Scientist: The target is a dephospho-CoA kinase-like protein from the Parcubacteria group: MVAETCLTKPTLIMVIGSNGIGKSVFAKRIVRSVTNSVYIEKDLINQAFLWSSRDGELTDITRYLPPQELIGRNTPYYRNHILFQSYHCMLMMAKQSLLLDKHPVLDCTYLRELRWGYLETVLIPQLTGVKYALKIILLYASSPEIVRARIAQRGAQRDACLIDDEQWKRLLEEQSLIPTEIEKHDHIKLDNSDFASADANLAAALAYLRS

The starting design is a 94-residue minibinder: MSDDDLTPQFAAFQYLLLQQDGGQPEDSLYAVARLRRAGMSQDEAAAFLAENFPELADAMSGSSDSERARRIRRNFDAAWAKLDENGDELPEFR

Where do they meet?

Colleague: The binder's first helix lies across an aromatic patch of the target that includes Phe84, Tyr87, Trp116 and Tyr118, with target Arg79 and Arg112 offering positive charge. These structures, like every effect on binding we discuss, come from computation rather than experiment. Each variant mutates the template, meaning the best binder so far, and is compared with it.

Scientist: What is the expected effect of leucine 16 to phenylalanine with aspartate 21 to glutamine?

Colleague: It is expected to diminish binding. In the template, these first-helix residues rest against target Trp116 and form a salt bridge with target Arg112, respectively. The variant has no reliable pose. Glutamine gives up the charge and phenylalanine adds bulk, so either could be responsible.

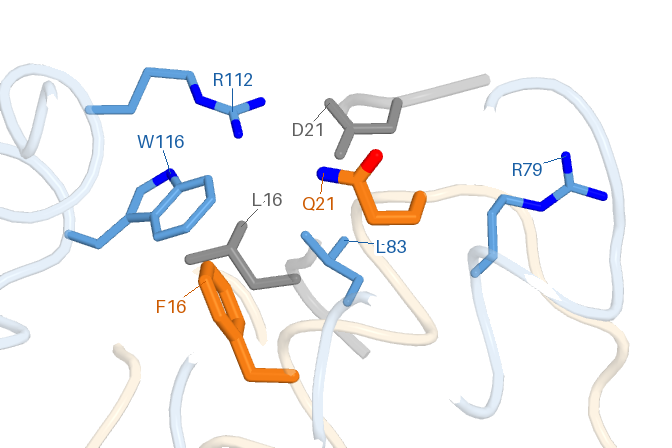
Leucine 16 to phenylalanine and aspartate 21 to glutamine, with old side chains gray, new ones orange, and target residues, including Arg112 and Trp116, blue. Here and below, any dashes link polar atoms that lie close in one sampled model; only those that persist from model to model count as bonds in the text.

Scientist: Would aspartate 27 to glutamine with phenylalanine 53 to methionine outcompete the template?

Colleague: No, it is predicted to lose badly. Asp27, in the binder's second helix, pairs with target Arg79, while its loop residue Phe53 lies against target Trp116 and Thr121. Removing both a charge and a flat ring leaves no convincing complex, and their effects cannot be separated.

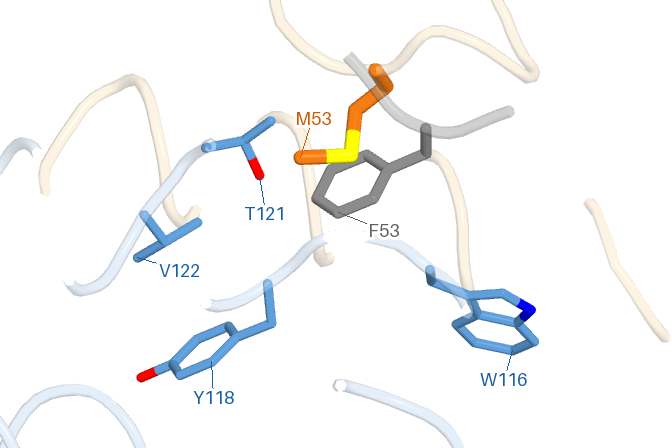
Phenylalanine 53 to methionine, with target Trp116, Tyr118, Thr121 and Val122.

Scientist: How does methionine 1 to arginine with asparagine 52 to phenylalanine affect binding?

Colleague: Negatively, by prediction. Binder Met1 touches target Lys95, and Asn52, in the third helix, hydrogen-bonds through its backbone to target Thr121. The variant's placement is uncertain. Arginine might repel the lysine, or phenylalanine might crowd the threonine.

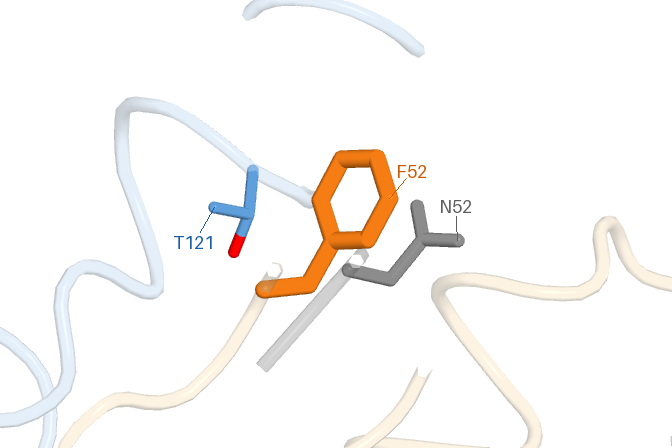
Asparagine 52 to phenylalanine, with target Thr121.

Scientist: What should methionine 1 to isoleucine do alone?

Colleague: It is expected to have essentially no effect. Isoleucine only grazes target Lys95, where methionine packs against it, so that terminal contact seems to matter little.

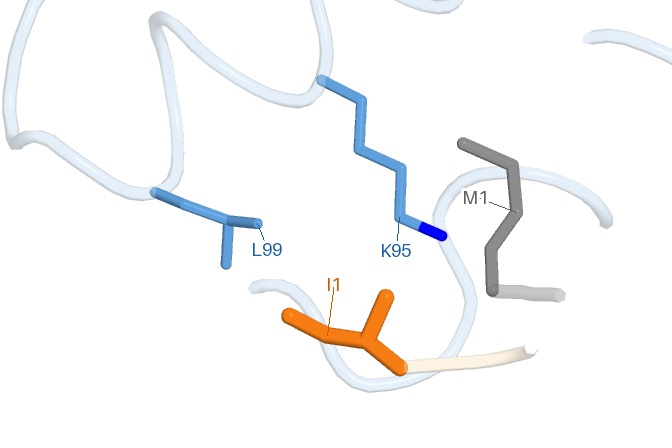
Methionine 1 to isoleucine near target Lys95 and Leu99, with the old binder laid onto the new pose.

Scientist: Would leucine 6 to arginine with leucine 16 to valine beat the template?

Colleague: No, plausibly it would lose. Leu6, in the binder's opening loop, contacts target His88, and Leu16 contacts target Trp116. No dependable pose emerges. Valine is shorter and less suited to a helix, and arginine introduces a charge, but neither is tested alone.

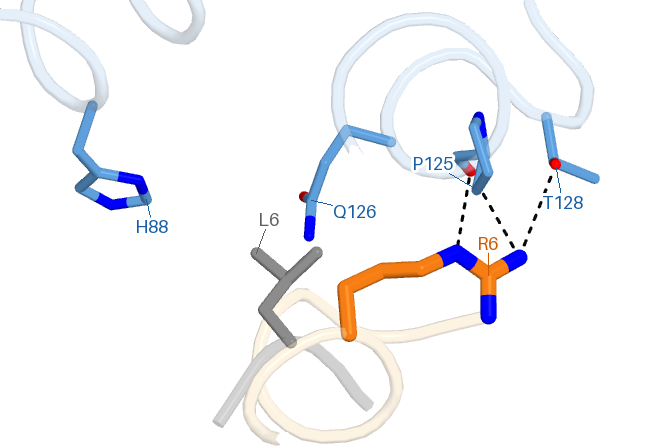
Leucine 6 to arginine, with target His88, Pro125, Gln126 and Thr128.

Scientist: What is the effect of glutamine 20 to glutamate with aspartate 58 to glutamate?

Colleague: Positive, in the predictions. Residue 20, on the first helix, stays against target Trp116, and residue 58, on the fourth, has no lasting target contact in either form. Binder Asp27 gains a backbone hydrogen bond to target Asn80. Extra negative charge may suit the neighborhood of target Arg112, though no new salt bridge appears and neither mutation is isolated. Both enter the template.

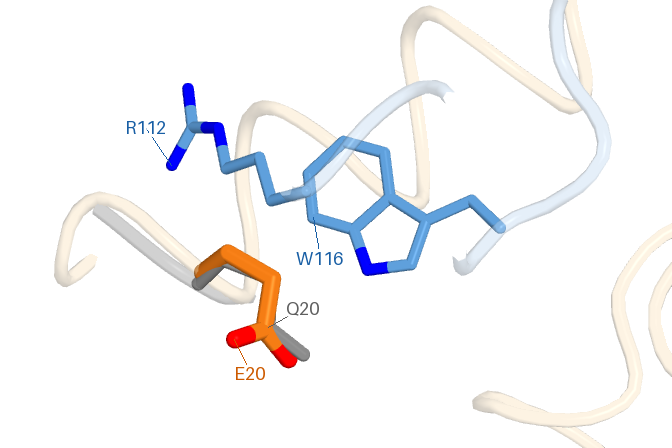
Glutamine 20 to glutamate, with target Arg112 and Trp116.

Scientist: What do you expect from leucine 18 to phenylalanine?

Colleague: No real change in predicted binding. This first-helix leucine leans on target Arg79. The ring does too and also reaches target Asn80, but the added contact brings no evident benefit, so leucine stays.

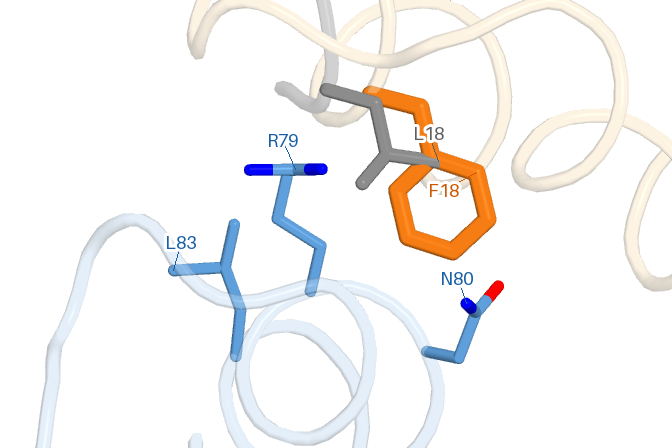
Leucine 18 to phenylalanine, with target Arg79, Asn80 and Leu83.

Scientist: Would leucine 16 to alanine with alanine 69 to serine outcompete the template?

Colleague: No, it would plausibly lose. Alanine still meets target Trp116, and residue 69, in the fifth helix, stays off the interface. Binder Asp21 loses contact with target Leu83, while new links form, including binder Thr7 to target Gln126 and binder Glu20 to target Arg115. They apparently fail to compensate. Less coverage of the tryptophan may be the cost, although the serine could contribute.

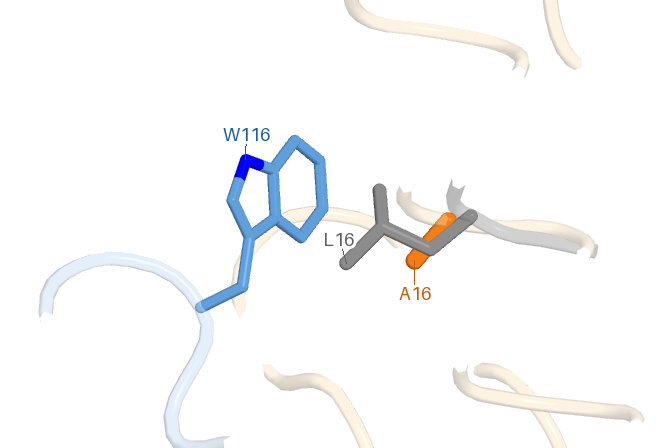
Leucine 16 to alanine, with target Trp116.

Scientist: Briefly, what is the effect of phenylalanine 10 to tyrosine with glutamate 20 to arginine?

Colleague: Strongly negative, as modelled. Phe10, on the binder's first helix, sits among target Phe84, His88, Leu91 and Val122, and Glu20 lies on target Trp116. The variant finds no trustworthy pose. The added hydroxyl may not fit, or the reversed charge may repel nearby target arginines.

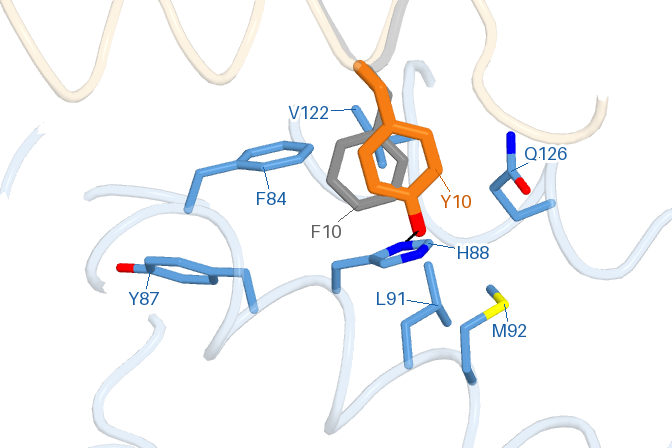
Phenylalanine 10 to tyrosine, with target residues including Phe84, His88, Leu91 and Val122.

Scientist: What is the expected effect of leucine 6 to glycine?

Colleague: About none. The contact with target His88 disappears, as does binder Asp27's backbone bond to target Asn80, while binder Leu17 picks up target Phe84. The leucine at 6 looks dispensable, but the template is unchanged.

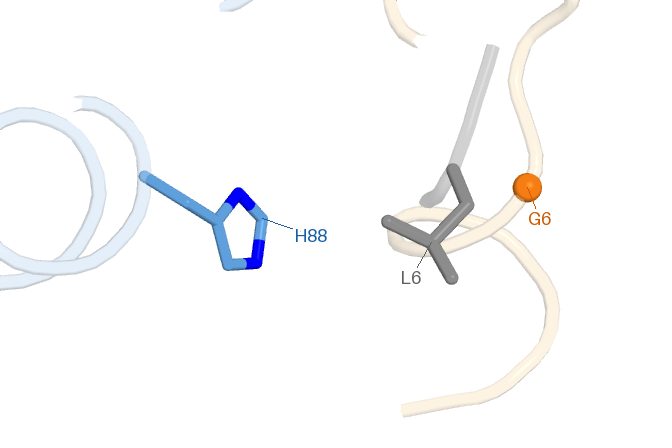
Leucine 6 to glycine, with target His88.

Scientist: Would phenylalanine 10 to glutamine outcompete the template?

Colleague: Yes, it is predicted to win by a wide margin. Glutamine keeps contact with target Phe84, gives up the ring's packing on His88, Leu91 and Val122, and hydrogen-bonds to target Gln126. Binder Phe13 and Leu17 also gain contact with Phe84, and binder Asp27 now bonds to target Asn80 through its side chain. A slimmer, polar residue may satisfy this partly polar spot and let the helix settle better. This becomes the template.

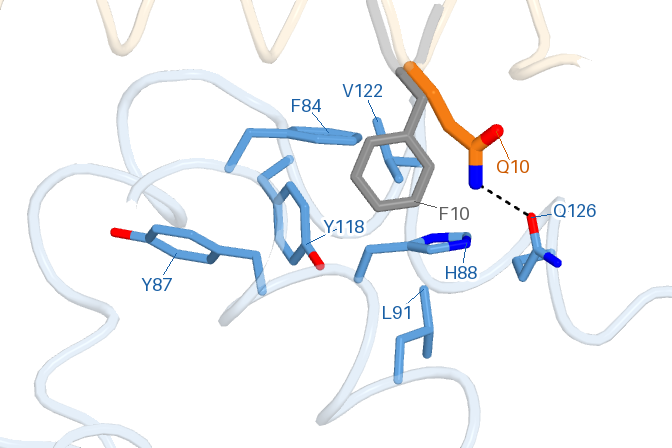
Phenylalanine 10 to glutamine, with target residues including Phe84, His88 and Gln126.

Scientist: And, leucine 18 to phenylalanine on this template?

Colleague: Negative, by prediction. Both side chains contact target Arg79, and this time the ring does not reach Asn80. The contacts do not explain the loss, but a mutation tolerated in one background can evidently be costly in another.

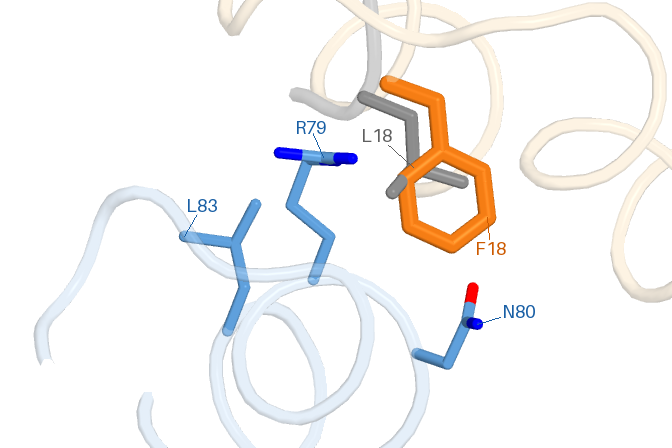
Leucine 18 to phenylalanine in the Gln10 template, with target Arg79, Asn80 and Leu83.

Scientist: What should asparagine 52 to serine with glutamate 55 to glutamine do?

Colleague: They are expected to leave binding about the same. Serine loses the packing against target Thr121 but keeps the backbone hydrogen bond, which needs no particular side chain. Residue 55, in the fourth helix, stays on target Trp116, and as glutamine it also bonds to the backbone of target Arg115. Gain and loss may cancel, and neither mutation is kept.

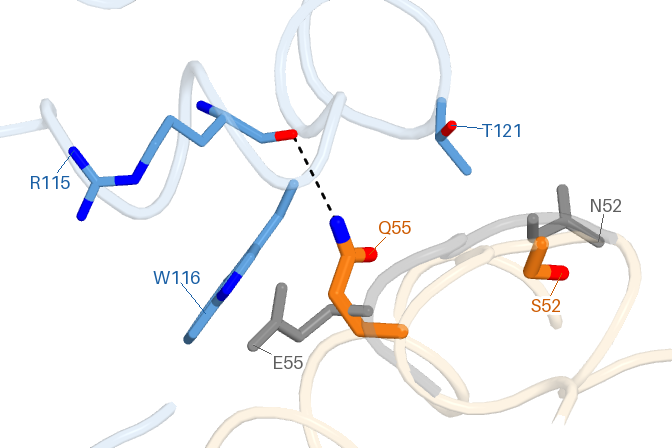
Asparagine 52 to serine and glutamate 55 to glutamine, with target Arg115, Trp116 and Thr121.

Scientist: Would glutamine 14 to arginine with leucine 18 to isoleucine beat the template?

Colleague: Yes, plausibly it would. On the first helix, arginine preserves glutamine's contact with target Phe84 and adds a hydrogen bond to the backbone of target Asn80. Isoleucine only brushes target Arg79 and Leu83, and binder Asp21 switches its salt bridge from target Arg112 to Arg79. Arginine's reach may help, or isoleucine may make room for that switch. Both are carried forward.

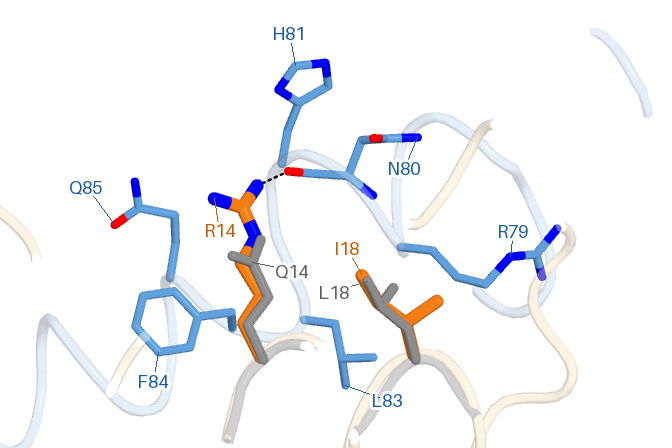
Glutamine 14 to arginine and leucine 18 to isoleucine, with target residues including Arg79, Asn80 and Phe84.

Scientist: What is the effect of arginine 14 to histidine?

Colleague: Negative, the predictions say. Histidine touches target Asn80 and Phe84, but its hydrogen bond goes to the backbone of target Arg79, and binder Asp21 returns to target Arg112. Since Ile18 is still present, this suggests arginine itself helps hold the more favorable arrangement.

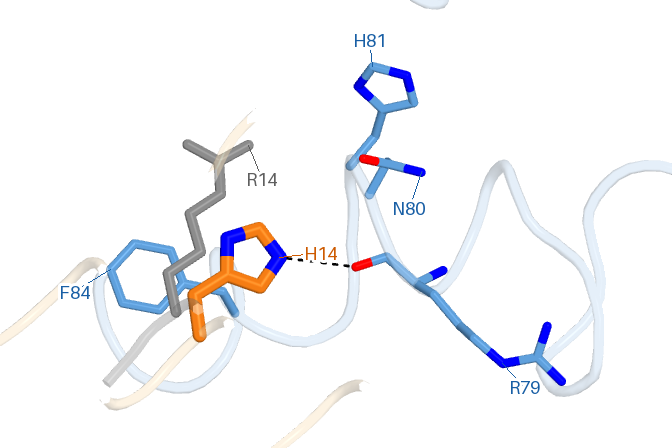
Arginine 14 to histidine, with target Arg79, Asn80, His81 and Phe84.

Scientist: What do you expect from glutamate 26 to tyrosine with aspartate 27 to serine?

Colleague: Weaker predicted binding. Residue 26, in the second helix, only skims target Asn80 either way. Asp27 has a salt bridge to target Arg79 and a hydrogen bond to Asn80, and the short, neutral serine keeps neither. That is the likelier cause, and a new backbone bond from binder Asp21 to Arg79 does not make up the loss.

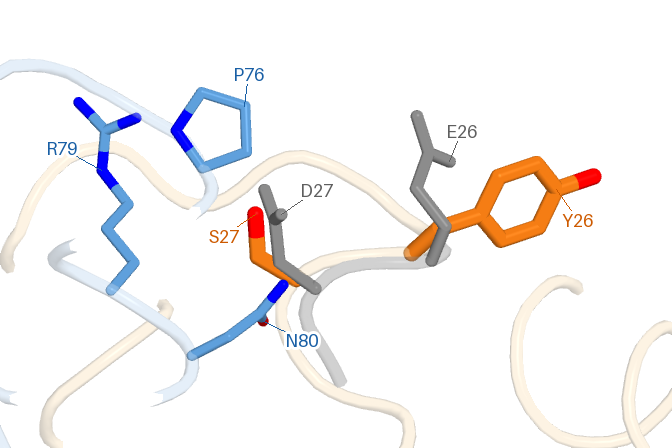
Glutamate 26 to tyrosine and aspartate 27 to serine, with target Pro76, Arg79 and Asn80.

Scientist: Would arginine 14 to leucine with phenylalanine 53 to histidine outcompete the template?

Colleague: No, it is predicted to fall far behind, with no credible pose. Leucine cannot make arginine's hydrogen bond to target Asn80, and histidine puts a smaller, polar ring where phenylalanine meets target Trp116 and Thr121. Either could be damaging.

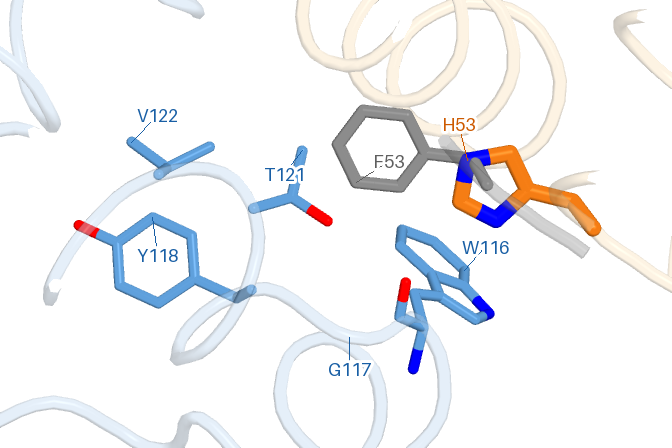
Phenylalanine 53 to histidine, with target residues including Trp116, Tyr118 and Thr121.

Scientist: In short, what is the effect of leucine 17 to phenylalanine with aspartate 27 to proline?

Colleague: Strongly negative, as computed. Binder Leu17 nestles among target Leu83, Phe84, Tyr87 and Trp116, where a ring may be too large. Proline removes Asp27's bonds to target Arg79 and Asn80 and could distort the second helix. The variant's pose is too uncertain to tell which matters more.

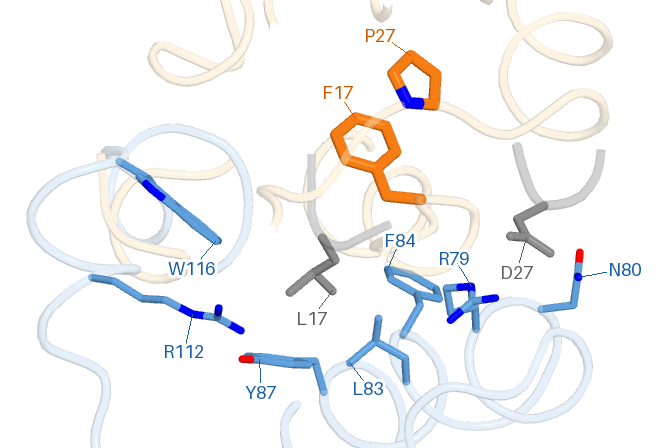
Leucine 17 to phenylalanine and aspartate 27 to proline, laid onto the earlier design's pose, with target residues including Arg79, Asn80, Phe84 and Trp116.

Scientist: Which design comes out best overall?

Colleague: The one carrying Gln10, Arg14, Ile18, Glu20 and Glu58: MSDDDLTPQQAAFRYLLIQEDGGQPEDSLYAVARLRRAGMSQDEAAAFLAENFPELAEAMSGSSDSERARRIRRNFDAAWAKLDENGDELPEFR

It is predicted to bind far better than the starting design, with a confidently modelled interface.

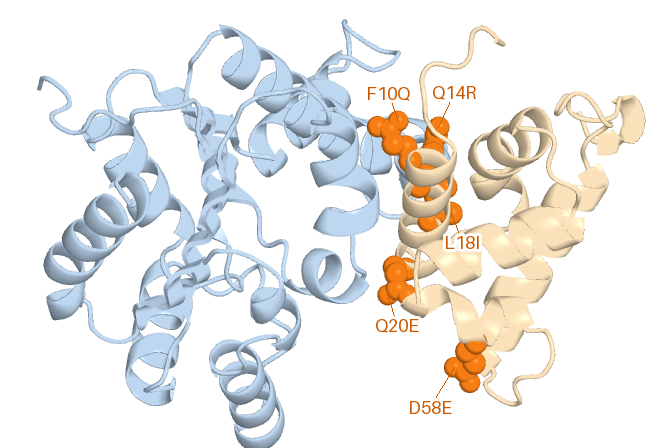
The whole final complex, with the target pale blue, the binder pale orange, and side chains that differ from the start as orange spheres.

Scientist: So what does this target want from a binder?

Colleague: The predictions favor a helix that lays hydrophobic side chains on the target's aromatic patch. Binder Phe13 and Leu17 cover Phe84, Tyr87 and Trp116, while binder Leu16 and Phe53 add to the packing on Trp116. Phe13 is never mutated, and the others change only in pairs, so their individual importance is inferred.

Around that core, polar groups are favored. The clearest case is binder Gln10, which lies against target Phe84 and Gln126 and, in the final model, hydrogen-bonds to target His88. Binder Arg14 reaches the backbone of target Asn80, binder Asp21 and Asp27 pair with target Arg79, and Glu20 appears welcome beside target Trp116. Binder positions 1 and 6 tolerate isoleucine and glycine, respectively.

The predictions argue against aromatic rings at binder positions 10, 14 and 18 and, less directly, against removing the acids at 20, 21 and 27, resizing Leu16 or Leu17, or replacing Phe53.